Designing a minibinder against a lasso peptide biosynthesis B2 protein

The target is the lasso peptide biosynthesis B2 protein from Actinomycetes, possibly a single domain of it.

Target sequence: MTFEMSVRRGSRDPSLRRRVVTRVAITIAHLLRPLPPALLTRVLGVLRRGARTATYAEAEAARNRVLSASLGMNALKACLQRSLAVTILCRMSGAWPTWCAGVRKTPPFTAHAWIEAEGRSVGEPGVSEVYVCMLRVAPLVRQPPLLM

Starting binder sequence: QELSDEKMKKFGRFLFRKLEEDPDFDIEEAAIEFAKKNLSPEEYEALKDMLPGYAKFLKKVKKGGFFGAAQ

Here is the predicted structure of the unmutated complex.
């Protein structure tokens, strides 16, 4: 099987291209991290223009790619950069998930950022029961499921 | 005595506005201002119990921004 991978059409590896695109998304997310919340939501609001609504499968796949590209993205403290990177990676494929941020409902009060698609959190079960969503940047175009 | 998710969201947005206007605002005064327009006396008592936690949170936000309080 490894020797079959050496027989490739052209000079590019689709898996390598996918990894490079993912790292670009992570870098853009890093550059967005220091923005104040109001400015961040405006920038995301502009970036979502023209994108279709991401399916859960698309958002989950993007999340898995971000986590595979950087082990630090699994950390709780990385939630902002992780959520932004997933959103940007989806955008680079023409789709937009719902980007969310909020504050824990009960003490100790902490901020958190996460992704939703098809009305559910992606990769963080129960997040809507723990946090009040205070910032929300949803798709502008509601896209019905193709097979549902 | 309870604060709904919607009222907690409203209060959070209100606190952000206060913080942007004056980073040294008094959270007790802000809570009274918010309660006069938005809360019953019972809801205000619930909010008062949460104020020490909000004060700790805002201290973290002042130090590292909204997402500097993410842990």
């Amino acid at each position: 099987m490894t020797f079959e991978m050496s027989v490739r059409r052209g000079s590019r590896d689709p898996s390598l291209r996918r990894r490079v695109v993912t790292r670009v998304a992570i870098t853009i997310a890093h550059l967005l991290r220091p923005l104040p919340p109001a400015l961040l939501t405006r920038v995301l609001g502009v970036l979502r223009r023209g994108a279709r609504t991401a399916t859960y499968a698309e958002a989950e796949a993007a999340r898995n790619r971000v986590l595979s590209a950087s082990l630090g993205m699994n950390a709780l403290k990385a939630c902002l950069q992780r959520s932004l990177a997933v959103t940007i990676l989806c955008r680079m494929s023409g789709a937009w998930p719902t980007w969310c941020a909020g504050v824990r409902k009960t003490p100790p009060f902490t901020a958190h950022a996460w992704i939703e698609a098809e009305g559910r959190s992606v990769g963080e079960p129960g997040v809507s029961e723990v946090y009040v969503c205070m910032l929300r940047v949803a798709p502008l175009v509601r896209q019905p499921p193709l097979l549902m | 005595q309870e604060l709904s998710d919607e009222k907690m969201k409203k209060f959070g947005r209100f606190l952000f506005r206060k913080l942007e206007e004056d980073p040294d605002f008094d959270i007790e005064e802000a809570a009274i201002e918010f309660a006069k327009k938005n809360l019953s006396p019972e809801e205000y008592e619930a909010l008062k119990d949460m104020l020490p936690g909000y004060a700790k949170f805002l201290k973290k936000v002042k130090k590292g921004g909204f997402f500097g309080a993410a842990q």

Every structure and outcome here comes from comparing computer predictions, and none has been measured.

1. Say we engineer R13Y, F66M and A69L into the binder. Gain, loss or no real change in binding relative to the parent, the best design so far? Prediction: a loss. In the parent, binder R13 on helix 1 only grazes target M134. In the binder's tail loop, F66 rests against target P37, G102, V103 and A111, while A69 makes a backbone hydrogen bond with A111. The mutant cannot be placed reliably on the target, so its contacts are unknown. Losing the F66 ring is a plausible cause, but the three swaps cannot be separated.

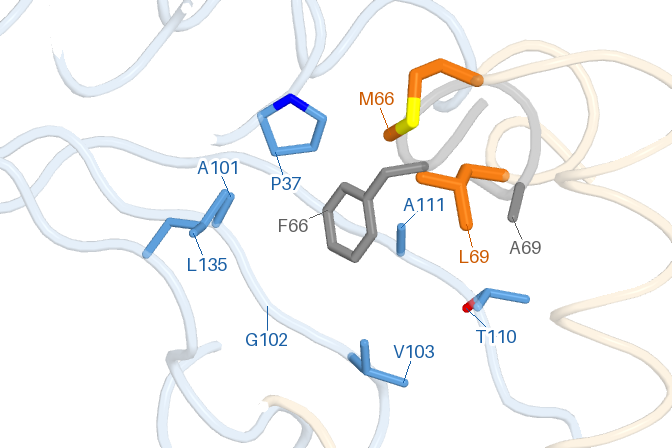
F66M and A69L, overlaid on the parent's pose near target P37, V103 and A111, with old side chains in gray, new ones in orange and target residues in blue. Each close-up shows one of several predicted models, with close polar atoms joined by dashes; the text follows the consensus of the predictions, so the two can differ.

2. Would M50R, G53K and A69N leave the binder holding the target any differently from the parent? Prediction: yes, more weakly. On binder helix 3, M50 lies against target F109 and G53 just reaches it. No dependable complex emerges for the mutant. Two new positive charges may be unwelcome near a target loop that carries K105, though the swap at A69 could equally be responsible.

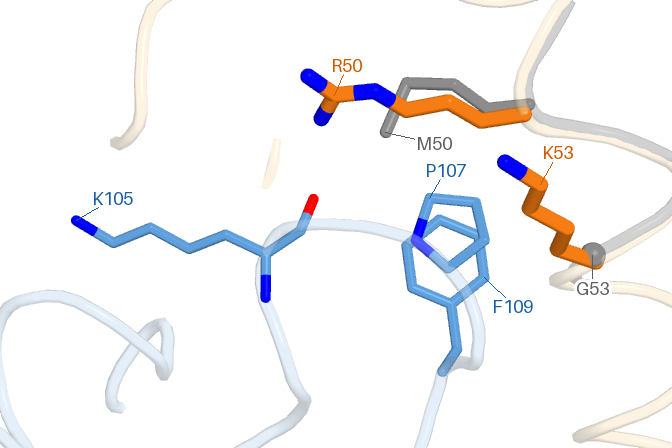
M50R and G53K, overlaid on the parent's pose beside target K105, P107 and F109.

3. Does the mutant with F16N, E20R and F66D bind the target more tightly than the parent? Prediction: no, binding is weaker. On binder helix 1, F16 originally covers target M134 and E20 brushes target A38. The mutant's position is uncertain. It trades two aromatic rings for polar groups, and the charge of D66 would probably be costly in the nonpolar site that F66 occupies.

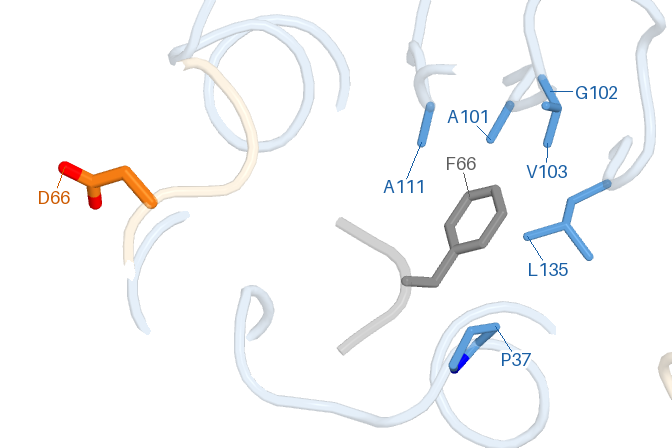
F66D, overlaid on the parent's pose among target P37, A101, V103 and A111.

4. Would ordering F66L give me a better binder than I have now? Prediction: no, a worse one. This swap alone is enough to leave the binding mode unresolved. Leucine is hydrophobic too, but it is smaller than phenylalanine and branched rather than flat. The site formed by target P37, G102, V103 and A111 therefore seems to need the size and shape of the ring as well as its nonpolar character.

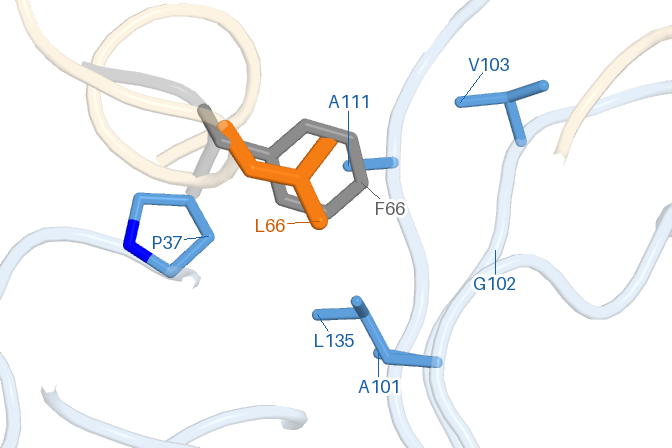
F66L, shown with target P37, G102, V103 and A111.

5. If D5E, F67Y and A69E were made, would binding suffer? Prediction: yes, it would. Binder D5 on helix 1 forms a salt bridge with target K105, and binder F67 in the tail nestles against target L80, W99 and A101. The mutant finds no trustworthy placement. A longer acid could misalign the salt bridge, a hydroxyl could sit poorly among nonpolar neighbours, or E69 could disturb the tail. None is tested alone here.

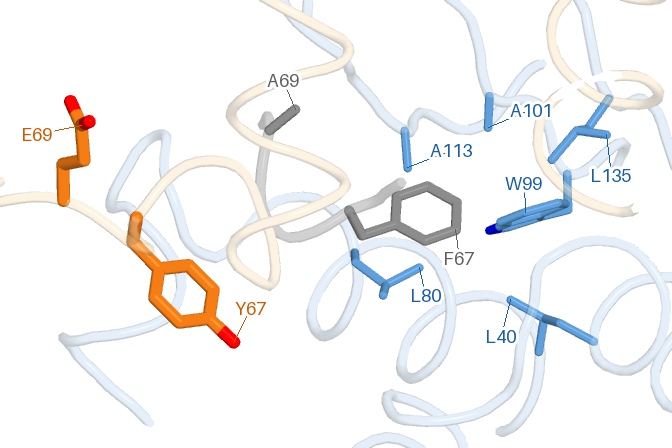
F67Y and A69E, overlaid on the parent's pose near target L80, W99 and A101.

6. Say we introduce only A69G. Gain, loss or no real change? Prediction: a loss, with no clear bound arrangement. Binder A69 holds target A111 through its backbone, which glycine could also do, so the contacts do not explain the result. Glycine may make the tail too flexible. Since the mutants carrying L69, N69 or E69 also lose out, alanine may offer a useful balance of small size and backbone restraint.

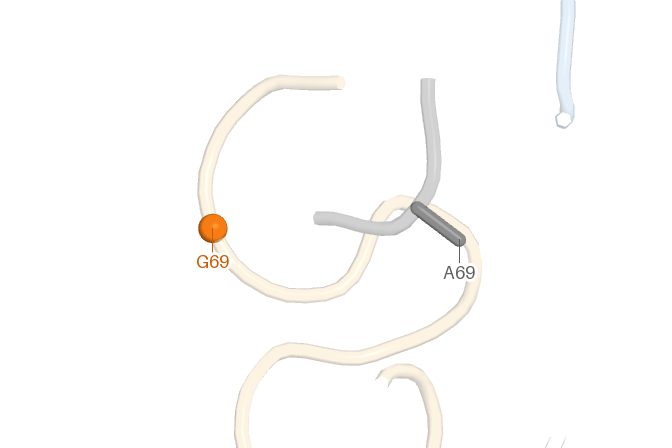
A69G, overlaid on the parent's pose, with no target residue near enough to be drawn.

7. Would G53E make the binder hold the target any differently from the parent? Prediction: yes, much more strongly. Where glycine hardly reached target F109, binder E53 lies against both P107 and F109. Binder M50 also gains P107, and binder R13 forms a hydrogen bond to the backbone of target M134, although binder F57 loses target A111. No salt bridge appears for E53, so the benefit may come from its carbon chain meeting the target loop and from replacing a glycine within helix 3. This mutant becomes the parent.

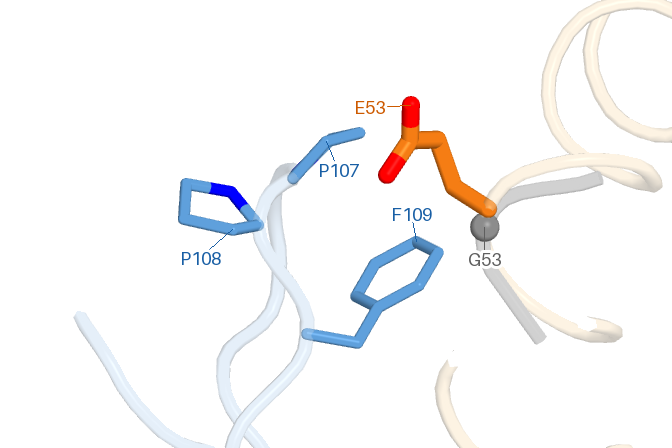
G53E, shown with target P107, P108 and F109.

8. Does the mutant with Q1L, E53Q and Y54L bind more tightly than the parent? Prediction: no, binding is weaker. Binder position 1 makes no lasting contact either way. Q53 keeps target P107 and F109, and L54 still meets F109 as Y54 did, but the hydrogen bond from binder R13 to target M134 disappears. Leucine may be a poorer partner for F109 than an aromatic ring, or the lost charge may matter. The contacts do not settle which.

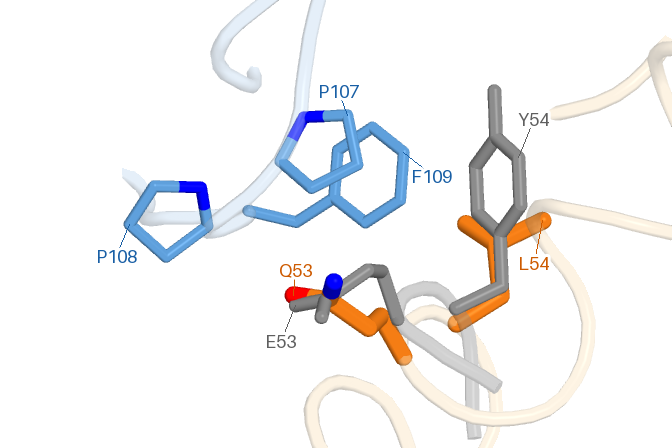
E53Q and Y54L, shown with target P107, P108 and F109.

9. Would ordering Q1P, G12I and M50Q give me a better binder? Prediction: yes, a far better one. On binder helix 1, G12 scarcely met target M134, whereas I12 sits against both V103 and M134. Binder M8 gains target F109 and binder K9 gains M134, while binder F16 gives up M134. Q50 keeps methionine's contacts with target P107 and F109, and P1 has no steady partner. Isoleucine filling a nonpolar gap over the target's strands is the likeliest explanation, though it is not isolated. All three swaps are carried forward.

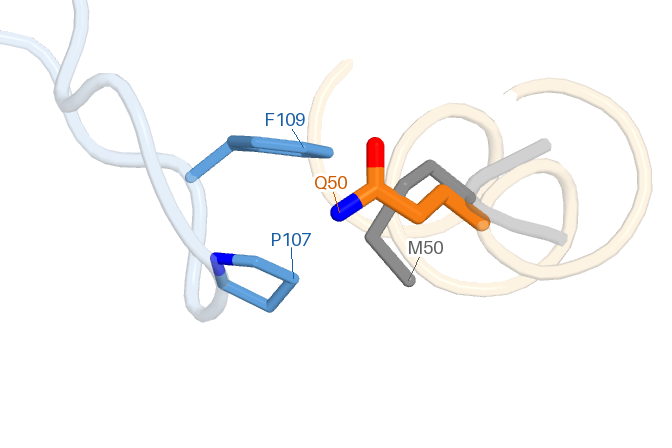
M50Q, shown with target P107 and F109.

10. If K9R, I12V and F57I were made, would binding suffer? Prediction: yes, severely. In the parent, binder K9 lies along target V132 and M134, I12 covers V103 and M134, and F57 on helix 3 spans V103, F109 and T110. The mutant cannot be positioned with any certainty. Two of its swaps shrink side chains that meet target V103, which may hollow out the interface, but the blame cannot be assigned to one.

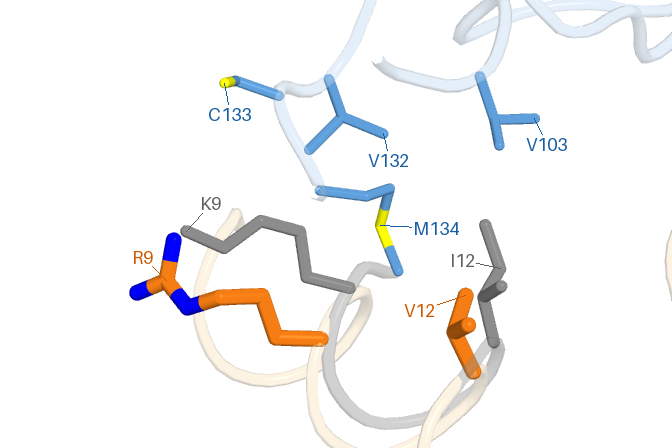
K9R and I12V, overlaid on the parent's pose near target V103, V132, C133 and M134.

11. Say we build in D5N, M8F and F57Q. Gain, loss or no real change? Prediction: a large loss. Binder N5 touches target V132 but offers K105 a hydrogen bond in place of the salt bridge. F8 keeps methionine's partners, target K105, F109 and V132, while Q57 retains F109 and loses V103 and T110. The binder shifts: its Y54 reaches target P107 and its L58 and V61 reach F109, but Q50 leaves P107 and E53 leaves both. The missing charge, the bulkier residue 8 and the lost ring at 57 could each contribute.

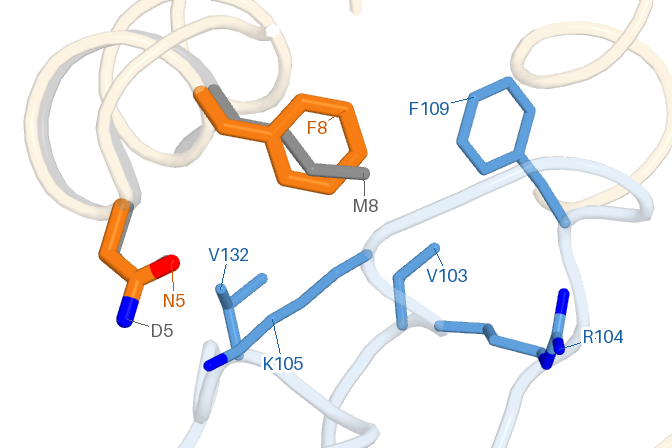
M8F and D5N, shown with target K105, F109 and V132.

12. Would Y54A leave the binder holding the target any differently? Prediction: yes, much more weakly. Binder A54 still touches target F109, but binder M8 no longer does. A methyl group covers far less than a tyrosine ring, and that ring may also hold F109 where helix 1 can reach it. This fits the earlier decline with L54 and shows that keeping a contact need not preserve its value.

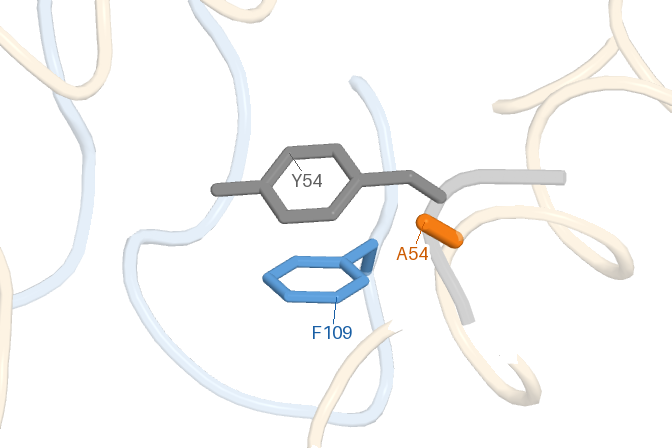
Y54A, shown with target F109.

13. Does the mutant with K9R, I32A and A70M bind more tightly than the parent? Prediction: yes, it does. In the binder's tail, A70 met only target A111, while M70 extends to C79, L80, H112 and A113 as well. Binder R9 keeps target V132 and M134 and adds a hydrogen bond to the C133 backbone, suggesting that arginine was not the main problem in mutant 10. Position 32 on binder helix 2 has no steady contact. Binder D5 gains target V132, F66 gains A101, and F67 trades A101 for P37. Both M70 and R9 plausibly help, and the mutant becomes the parent with all three swaps.

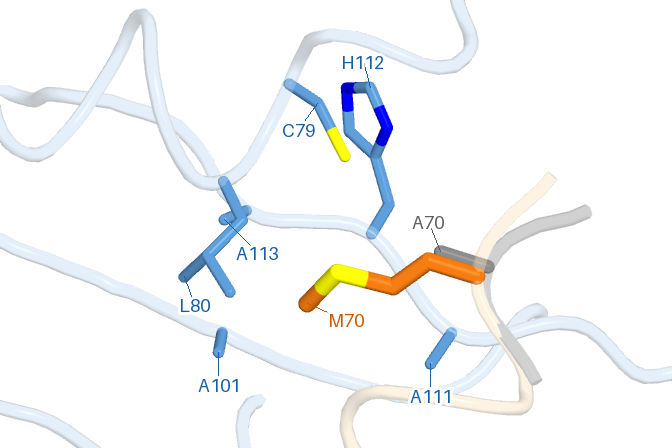
A70M, shown with target C79, L80, A111, H112 and A113.

14. Would ordering E29D, Q50L and E53G give me a better binder? Prediction: no, about an equivalent one. Position 29 on binder helix 2 has no steady partner. Binder L50 reaches target F109 as well as the P107 that Q50 touches, while G53 loses P107 and only skims F109. Binder M8 also loses F109. Leucine may make up for the missing glutamate, or E53 may matter less now that other regions have improved. The parent stays.

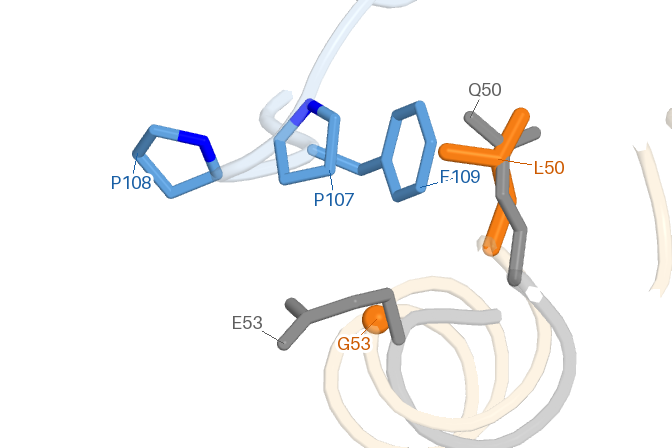
Q50L and E53G, shown with target P107, P108 and F109.

15. If M70F were made, would binding suffer? Prediction: yes, it would. Binder F70 keeps only target A111, giving up C79, L80, H112 and A113, and binder F57 loses target T110. Like the original alanine, phenylalanine misses most of this site. Methionine's long, flexible chain apparently fits where a rigid ring cannot.

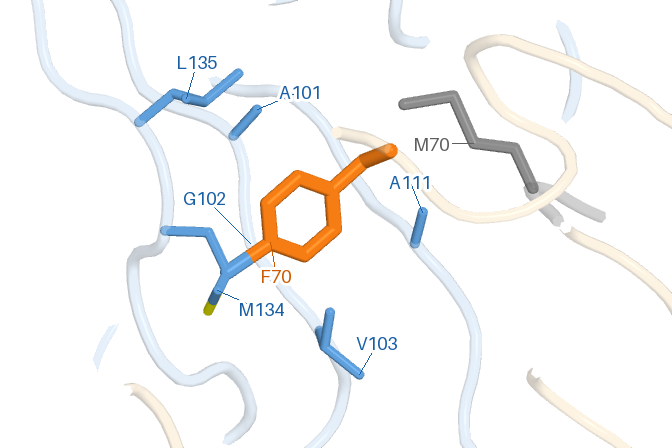
M70F, with the parent laid onto the mutant's pose, near target A101, V103, A111 and M134.

16. Say we engineer F66A into the binder. Gain, loss or no real change? Prediction: a loss. In this parent, binder F66 contacts target P37, A101, G102, V103, A111, M134 and L135, and alanine retains only P37. The mutant can still be placed on the target, perhaps thanks to the contacts added since mutant 4. As with leucine there, the smaller side chain probably leaves the pocket underfilled.

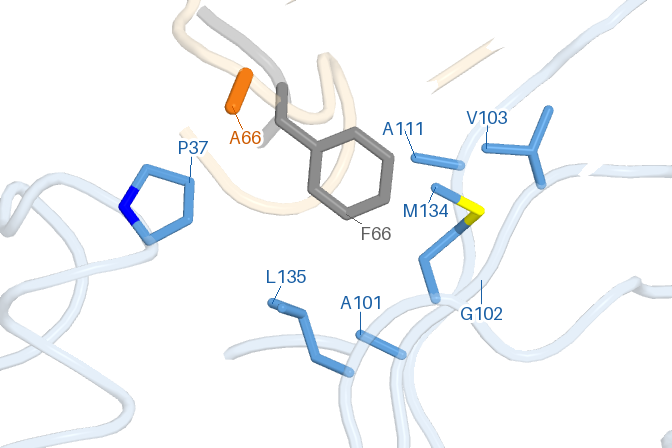
F66A, shown with target P37, A101, V103, A111, M134 and L135.

The best design is mutant 13, which carries Q1P, K9R, G12I, I32A, M50Q, G53E and A70M. It is predicted to bind far better than the starting binder, and its interface is modelled with confidence.

Final binder sequence: PELSDEKMRKFIRFLFRKLEEDPDFDIEEAAAEFAKKNLSPEEYEALKDQLPEYAKFLKKVKKGGFFGAMQ

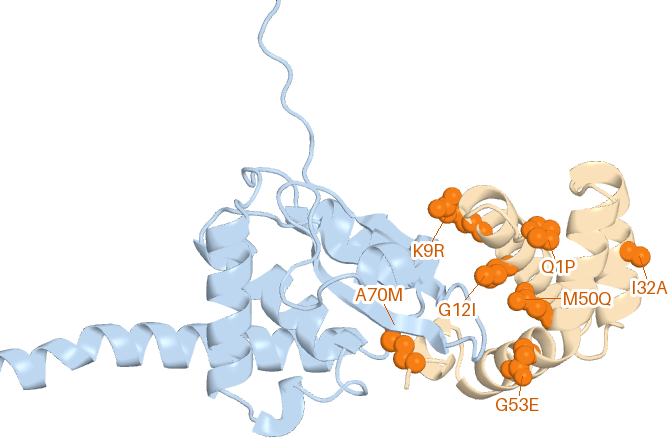
The final complex, with the target in pale blue, the binder in pale orange and the side chains that differ from the start as orange spheres.

For this target, the predictions favor a largely nonpolar interface in three parts. The binder's tail needs a large ring at 66 for the pocket around target P37 and V103, and a long, flexible methionine at 70 reaching toward target C79 and L80. Alanine is preferred at 69, where the backbone pairs with target A111. F67, against target L80 and W99, is worth keeping, though it is never changed alone.

On binder helix 3, the predictions favor an aromatic residue at 54 against target F109, and probably another at 57. The target's P107 and F109 also seem to want a substantial side chain nearby, supplied by either E53 or L50. On binder helix 1, the favored set is an acid at 5 for target K105, methionine at 8, isoleucine at 12 over target V103 and M134, and arginines at 9 and 13 that hydrogen-bond to the target backbone at C133 and M134. These helix 1 preferences rest on combined swaps and are less certain.

The clearest things to avoid are smaller side chains at binder positions 54 and 66, glycine at 69 and a rigid ring at 70.